Interviewer: The starting design is a 75-residue minibinder: SKQKLLDALKEVASEDLYRDLKAIVNNGLDAYKFFAMLYMIKFELRNKGVSPAEIKAKLGMVRAAYEELVREEAQ

Its target is a bacterial Imm33 domain-containing immunity protein: MDKSYKLDSHQIMPLAQGHGACIASDRIIVEGLPVRFMYREEPDHSEDSGWRFLSGAESDEYMADGRNHGAYDVNTIANYDRSIIPYLKSPVGSVFEKVPGETEFKAVTDWQP

The predicted pose of the binder on its target:
């Protein structure tokens, strides 16, 4: 089932190529909210970067339904929010939350997915 | 084969989730859609309290069936 994405494919520019695939919340892709929470976990397959991107507005109930998320190239998510780009080489296990009112992220040390 | 993948999905997913996964397989499966399936299954199993080791084993079974299907279709 196709989703109604905020950006069309021709609007996607080569901002952050070569990282592979990721999972992102529909809050970002469909609703157009910025990435406010992101983490890198063990890849699920060879093309998986391990990156997971969230708006920070996802309720526990929303998170519990995997159908509220989709798989994308990392570059696609970078087009929705360029502020993620400086962090994309961070190692597996990294967890970041966007600093309120800014484009910078801070590391989170006491969170598990 | 496609049926082997569908059987694996039926074994690891709830009936409700399986219905959606079956539709994806039958309407044009690619590597990104398969990745999304693994994530959906992983999340459902985690929500049910399934251990990380058991989740890994179940996802591995699904992945093996998918890889076999991809090899068959490359012929």
């Amino acid at each position: 089932m196709d989703k109604s994405y905020k950006l069309d494919s021709h609007q996607i520019m080569p901002l952050a190529q070569g990282h592979g695939a990721c999972i992102a919340s529909d809050r970002i892709i469909v609703e157009g909210l910025p990435v406010r929470f992101m983490y890198r976990e063990e890849p699920d397959h060879s093309e998986d970067s391990g990156w997971r991107f969230l708006s920070g507005a996802e309720s526990d109930e929303y998170m519990a339904d995997g159908r509220n998320h989709g798989a994308y190239d990392v570059n696609t998510i970078a087009n929705y929010d360029r502020s993620i780009i400086p962090y994309l080489k961070s190692p597996v296990g990294s967890v970041f939350e966007k600093v309120p009112g800014e484009t910078e992220f801070k590391a989170v040390t006491d969170w598990q997915p | 084969s496609k049926q082997k993948l569908l059987d694996a999905l039926k074994e690891v997913a709830s009936e409700d989730l399986y219905r959606d996964l079956k539709a994806i397989v039958n309407n044009g499966l690619d590597a990104y859609k398969f990745f999304a399936m693994l994530y959906m299954i992983k999340f459902e199993l985690r929500n049910k309290g399934v251990s990380p080791a058991e989740i890994k084993a179940k996802l591995g079974m699904v992945r093996a069936a998918y890889e076999e299907l991809v090899r068959e279709e490359a012929q």

How does the binder sit?

Designer: The complexes are models, and every binding outcome is a prediction drawn from them, not a measurement. Binder helix 3 supplies most of the interface. Its Tyr32, Phe35 and Tyr39 lie across target strands, Met40, Phe43 and Asn47 meet a helical stretch, and Lys42 reaches an acidic loop. From helix 2, Asp16 and Asp20 form salt bridges with target Arg67, while Arg63 on helix 4 hydrogen-bonds to the backbone of target Asp44.

Interviewer: Binder Phe35 touches target Ala21, Cys22, Ile23, His45, Asp48 and Ala71. What's the verdict on F35S?

Designer: Indifferent: no real change in predicted binding, so Phe35 stays. Serine hydrogen-bonds to target His45, while binder Leu38 and Arg63 settle against target Asp44 and His45, respectively. That may offset losing the ring.

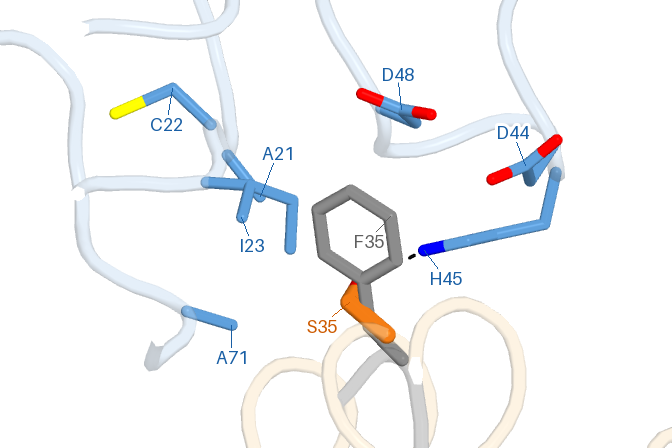
F35S near target Ala21, Ile23 and His45, with the old side chain gray, the new one orange and target residues blue. Here and below, any dashes link polar atoms that lie close in one sampled model; the text follows the consensus of the predictions, so the two can differ.

Interviewer: Predict the consequence of F35K, which puts lysine into that same patch.

Designer: Probably far weaker engagement. The binder has no reliable modeled placement. Burying a charge beside nonpolar target Ala21 and Ile23 may be costly.

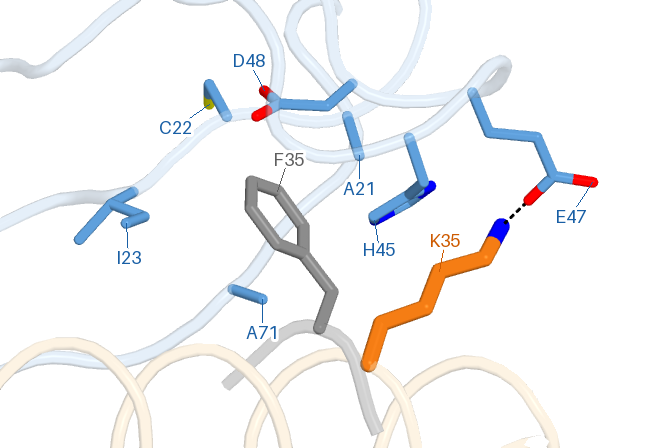
F35K with target Ala21, Ile23, His45 and Asp48.

Interviewer: Binder Lys42 forms salt bridges with target Glu41 and Asp44, close to the target's positive Arg52. Does K42R weaken or strengthen the grip?

Designer: Neither, the predicted grip is essentially unchanged. Arginine keeps the bridges and the like-charged neighbor, so the balance is presumably similar. Lys42 stays.

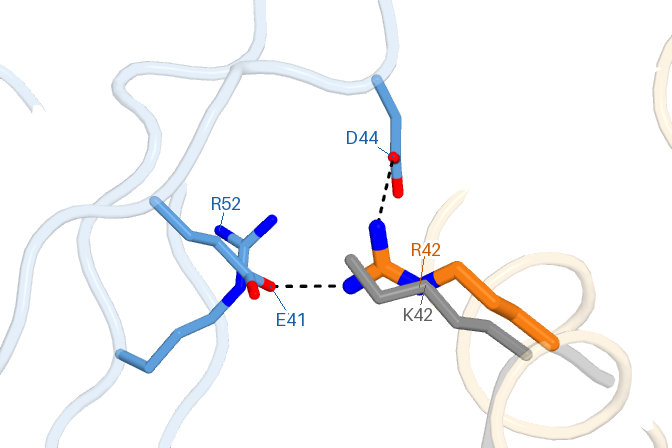
K42R with target Glu41, Asp44 and Arg52.

Interviewer: Binder Tyr39 rests against target Ile23 and His69. What's the verdict on Y39Q?

Designer: Unfavorable: weaker predicted binding. The new arrangement is uncertain, but flexible, polar glutamine probably cannot replace a broad ring lying over those strands.

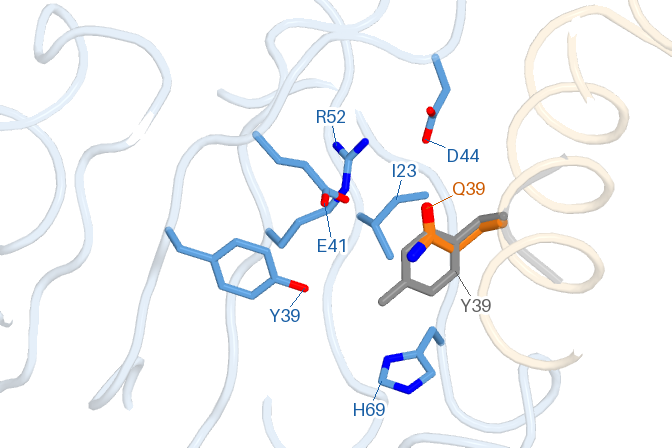
Y39Q with target Ile23, Arg52 and His69.

Interviewer: Binder Asp16 pairs with target Arg67. What does D16Q do to engagement?

Designer: Probably nothing overall, and Asp16 stays. Glutamine finds no lasting partner. Binder Tyr39 gains contact with target Arg52, while binder Tyr32 loses its packing and hydrogen bond with target Asp73. The bridge may be dispensable because binder Asp20 also holds target Arg67.

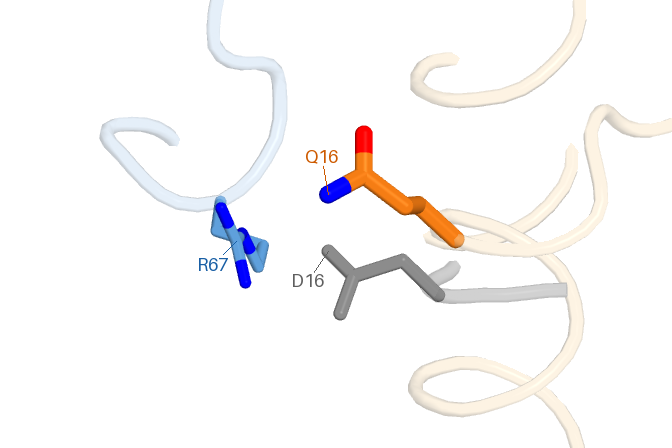
D16Q with target Arg67.

Interviewer: Binder Tyr32 covers target Ala21, Ala71, Tyr72 and Asp73, hydrogen-bonding to the last. Does Y32T loosen or tighten the grip?

Designer: Loosens it, by prediction, leaving no trustworthy pose. Threonine is likely too short to span that strand surface.

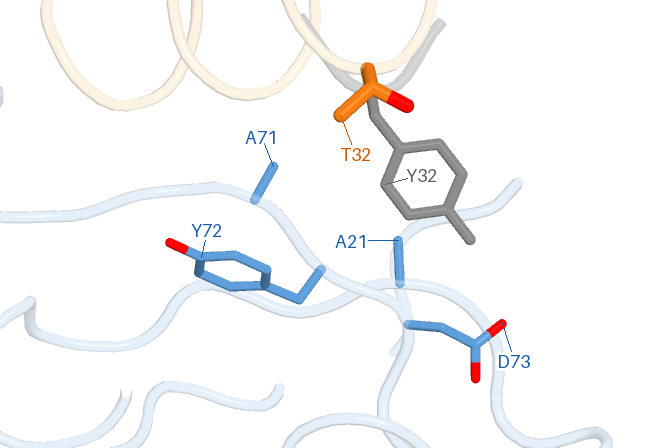
Y32T with target Ala21, Ala71, Tyr72 and Asp73.

Interviewer: Binder Ala31, on helix 3, has no consistent contact with the target. What's the verdict on A31L?

Designer: Favorable: stronger predicted binding. Leucine reaches target Glu47, plausibly extending the interface by lying along the nonpolar part of that loop residue. A31L enters the working design.

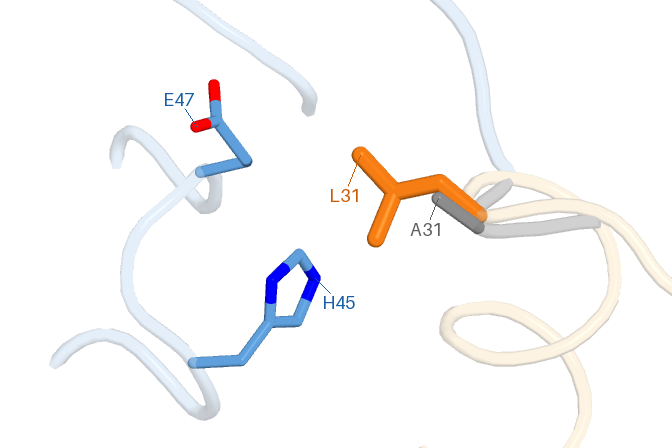
A31L with target His45 and Glu47.

Interviewer: Binder Phe35 now touches target Ala21, Cys22, Ile23, Asp48 and Ala71. Predict the consequence of F35K in this background.

Designer: Probably far weaker engagement, again without a dependable pose. Binder Leu31 apparently does nothing to ease the cost of lysine here.

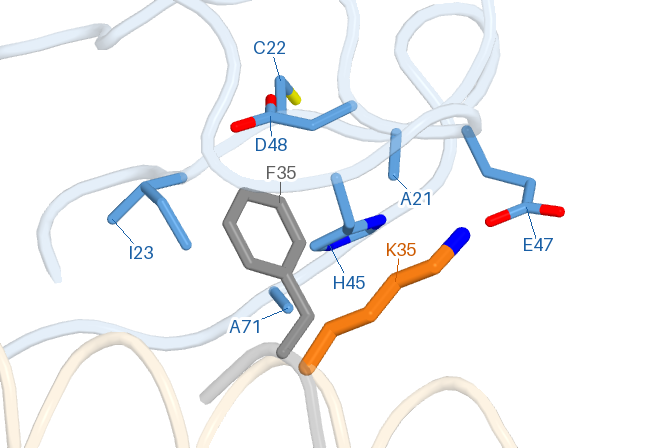
F35K with target Ala21, Cys22, Ile23 and Ala71.

Interviewer: Binder Lys42 still bridges to target Glu41 and Asp44, and also leans on the latter. How does K42R affect the grip now?

Designer: It weakens the predicted grip. Arginine keeps the same partners and remains near target Arg52, so the contacts don't explain why a previously neutral mutation now hurts.

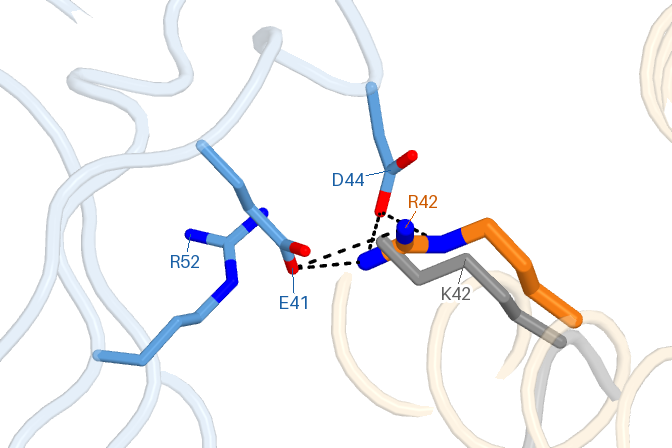
K42R beside target Glu41, Asp44 and Arg52.

Interviewer: And the verdict on K42M, replacing that bridging lysine with an uncharged chain?

Designer: Unfavorable: weaker computed binding. Methionine makes no persistent target contact. It has similar length but cannot form salt bridges, which suggests the acidic loop needs the charge.

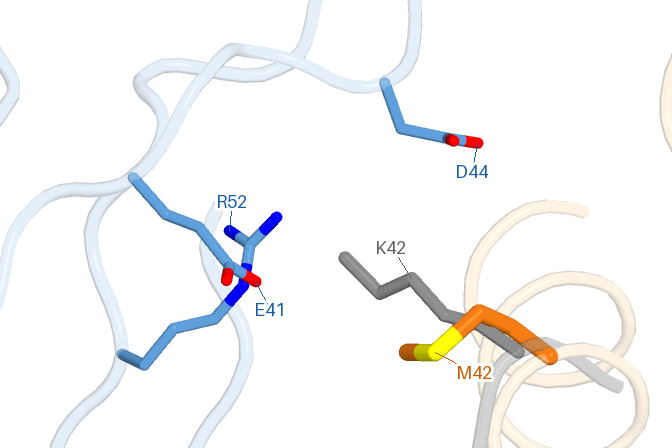
K42M with target Glu41, Asp44 and Arg52.

Interviewer: F35Y adds a hydroxyl to the binder ring lying against target Ala21, Ile23 and their neighbors. What follows for engagement?

Designer: Probably no change, so it isn't kept. Tyrosine retains target Ala21 and exchanges the other contacts for His45 and Glu47, seemingly an even trade.

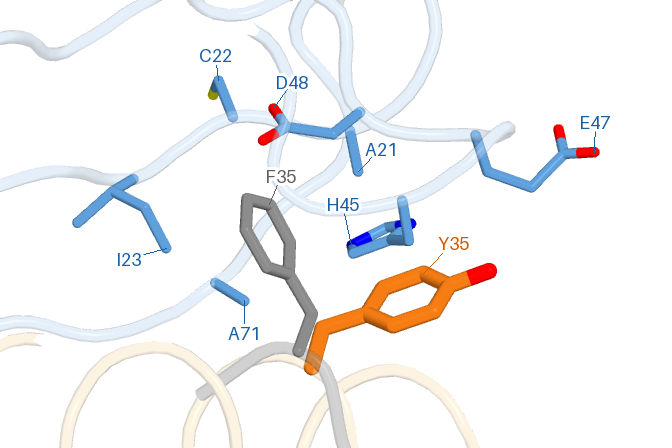
F35Y with target Ala21, Ile23, His45 and Glu47.

Interviewer: Does Y39L, replacing the binder tyrosine over target Ile23 and His69, weaken or strengthen the grip?

Designer: Weakens it greatly in the prediction, and the placement becomes unclear. Since glutamine also loses ground, this site seems to favor tyrosine's shape or hydroxyl, with hydrophobicity alone insufficient.

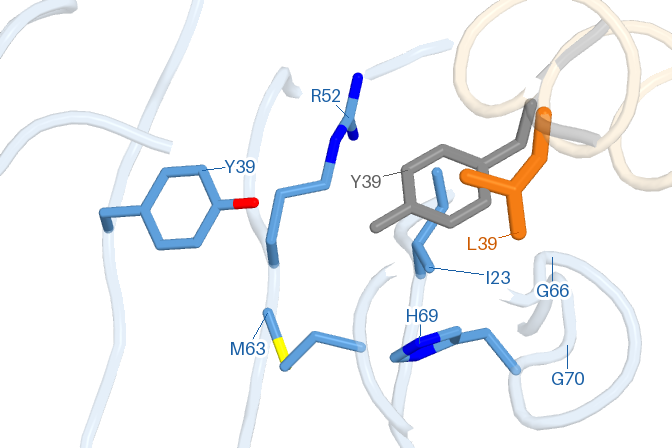
Y39L with target Ile23, Gly66 and His69.

Interviewer: Binder Leu38, on helix 3, sits against target His45. What's the verdict on L38K?

Designer: Unfavorable: weaker expected binding. Lysine only grazes target Asp44 and His45. Binder Lys42 loses its bridge to target Asp44, though it also escapes target Arg52. Positive charges one helical turn apart may be disturbing each other.

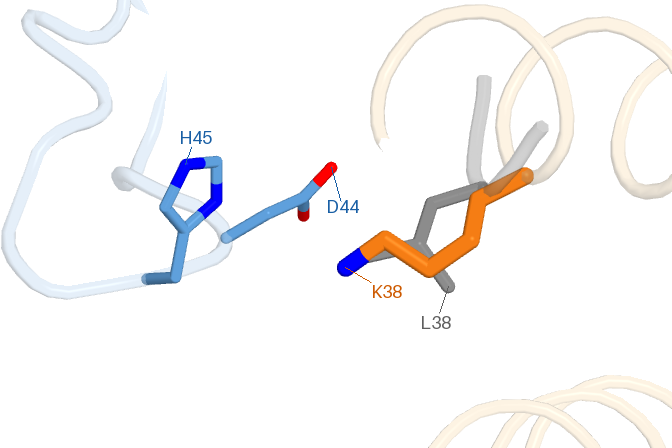
L38K with target Asp44 and His45.

Interviewer: Predict the consequence of F35R, where the binder's ring meets the patch around target Ala21 and Ile23.

Designer: Probably weaker engagement. Arginine touches target Ala21 and His45, and binder Tyr32 loses target Ala71. As with lysine, positive charge appears unwelcome despite the acidic residues nearby.

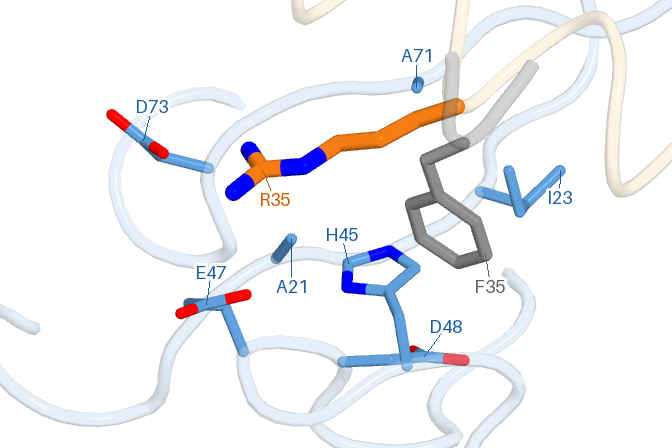
F35R with target Ala21, His45 and Ala71.

Interviewer: Binder Arg46, on helix 3, just brushes target Glu41 and Pro113. Does R46Y tighten or loosen the grip?

Designer: The model says it loosens it. Tyrosine keeps only a faint contact with target Pro113. Losing the attraction to target Glu41 may matter, even without close packing.

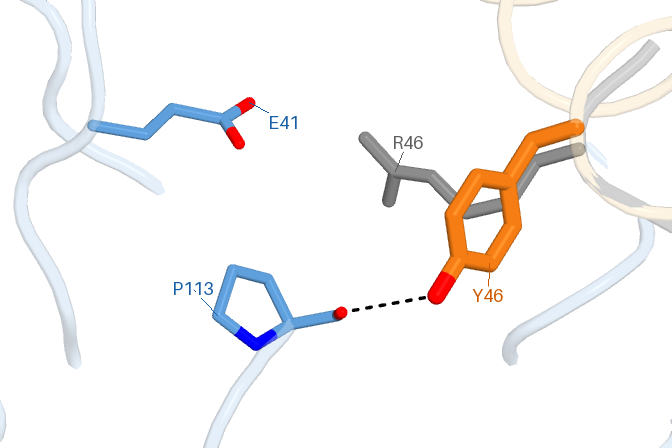
R46Y with target Glu41 and Pro113.

Interviewer: The working design still carries only A31L, with its Phe35 against target Ala21, Cys22, Ile23, Asp48 and Ala71. What's the verdict on F35L?

Designer: Favorable: much stronger predicted binding, and F35L joins the working design. Leucine rests on target His45, and binder Leu38 gains target Asp44. A smaller nonpolar side chain may let the helix settle against this loop, though the contacts don't explain the size of the gain.

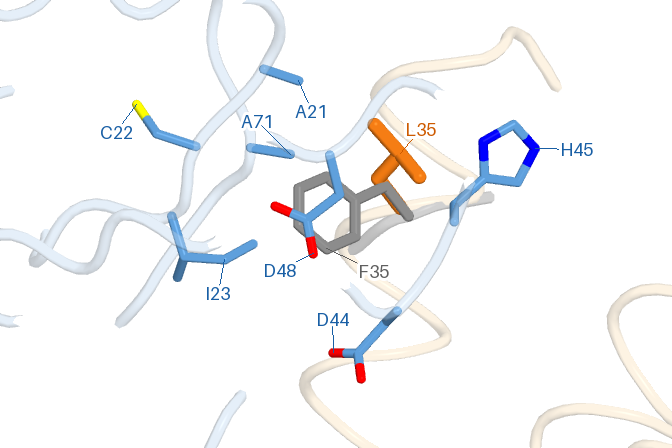
F35L with target Ala21, Ile23, Asp44 and His45.

Interviewer: Binder Phe43 meets target Met63 and Ala64. Predict the consequence of F43I.

Designer: Probably stronger engagement. Isoleucine contacts target Ala64 and Gly66, while binder Arg46 loses target Pro113. A compact side chain may fit those small helical residues better than a ring does. The working design takes on F43I.

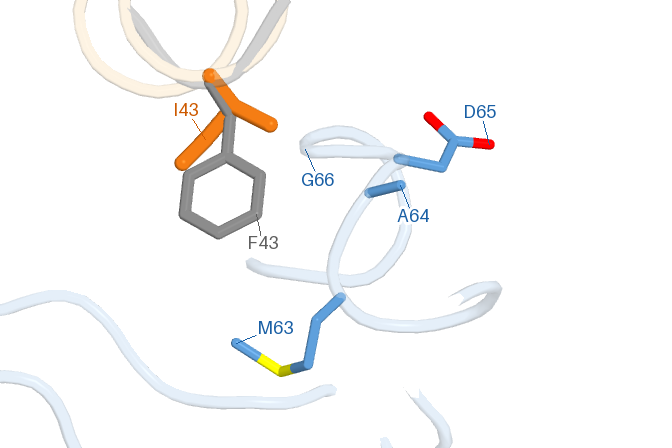
F43I with target Met63, Ala64, Asp65 and Gly66.

Interviewer: Binder Tyr32 still spans target Ala21, Ala71, Tyr72 and Asp73. Does Y32W weaken or strengthen the grip?

Designer: Neither, the modeled grip is about the same, so Tyr32 stays. Tryptophan covers the same residues, and binder Arg46 regains target Pro113. Set beside the threonine design, this suggests that a broad aromatic face is what counts.

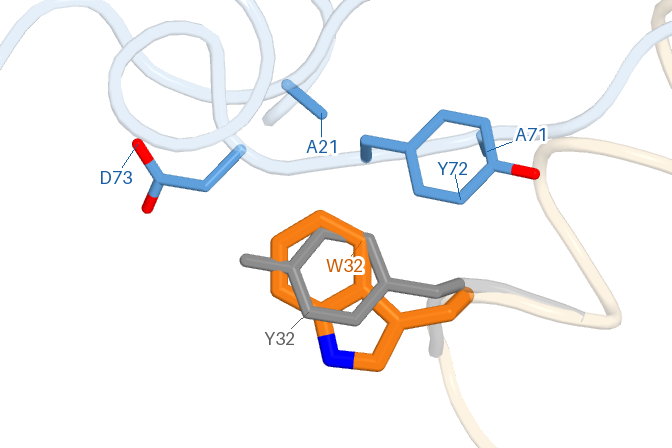
Y32W with target Ala21, Ala71, Tyr72 and Asp73.

Interviewer: Binder Asn47 touches target Ala64 and hydrogen-bonds to its backbone. What's the verdict on N47F?

Designer: Indifferent: no real change in computed binding, so Asn47 stays. Phenylalanine keeps the contact without the hydrogen bond, and binder Arg46 again picks up target Pro113. Nonpolar packing may compensate for the lost bond.

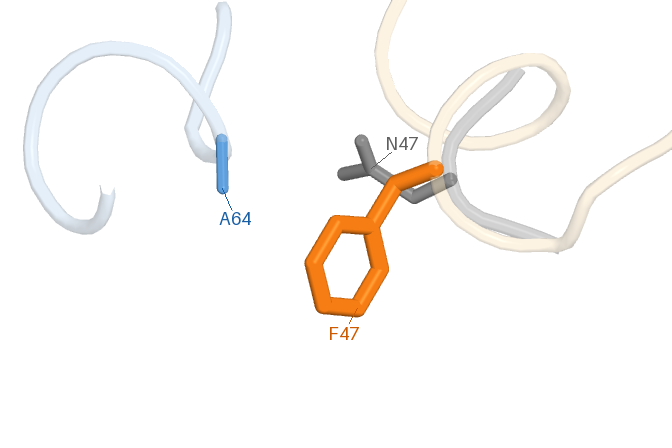
N47F with target Ala64.

Interviewer: Which design comes out best overall?

Designer: The one carrying A31L, F35L and F43I. It is predicted to bind far better than the start, and its interface is modeled with confidence. Its sequence is: SKQKLLDALKEVASEDLYRDLKAIVNNGLDLYKFLAMLYMIKIELRNKGVSPAEIKAKLGMVRAAYEELVREEAQ

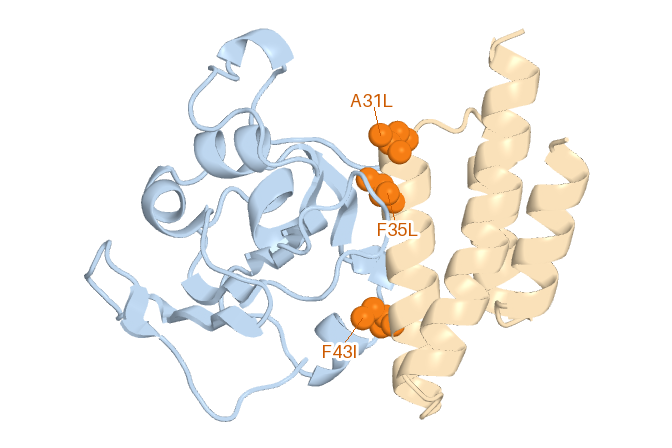
The whole final complex, with the target pale blue, the binder pale orange and the side chains from A31L, F35L and F43I as orange spheres.

Interviewer: What does this target want from a binder?

Designer: The predictions favor a helix that lays aromatic rings over the target's strands: tyrosine or tryptophan at binder position 32, and tyrosine at 39. Around them, they favor aliphatic side chains, with leucines at 31, 35 and 38 along the target loop from Asp44 to Glu47, and isoleucine at 43 against target Ala64 and Gly66.

Positive charge is favored where binder Lys42 and Arg46 sit. Both bridge to target Glu41 in the final model, and the lysine also reaches target Asp44. Binder Asp16 and Asn47 appear more forgiving, though each has just one substitution to judge by.

The predictions argue against positive charge at binder positions 35 and 38, removing it at 42 or 46, and giving up the rings at 32 or 39. Even arginine in place of binder Lys42 is neutral at best. Touching more of the target is no guarantee either: at position 35, leucine has a smaller footprint than phenylalanine, yet gives much stronger predicted binding.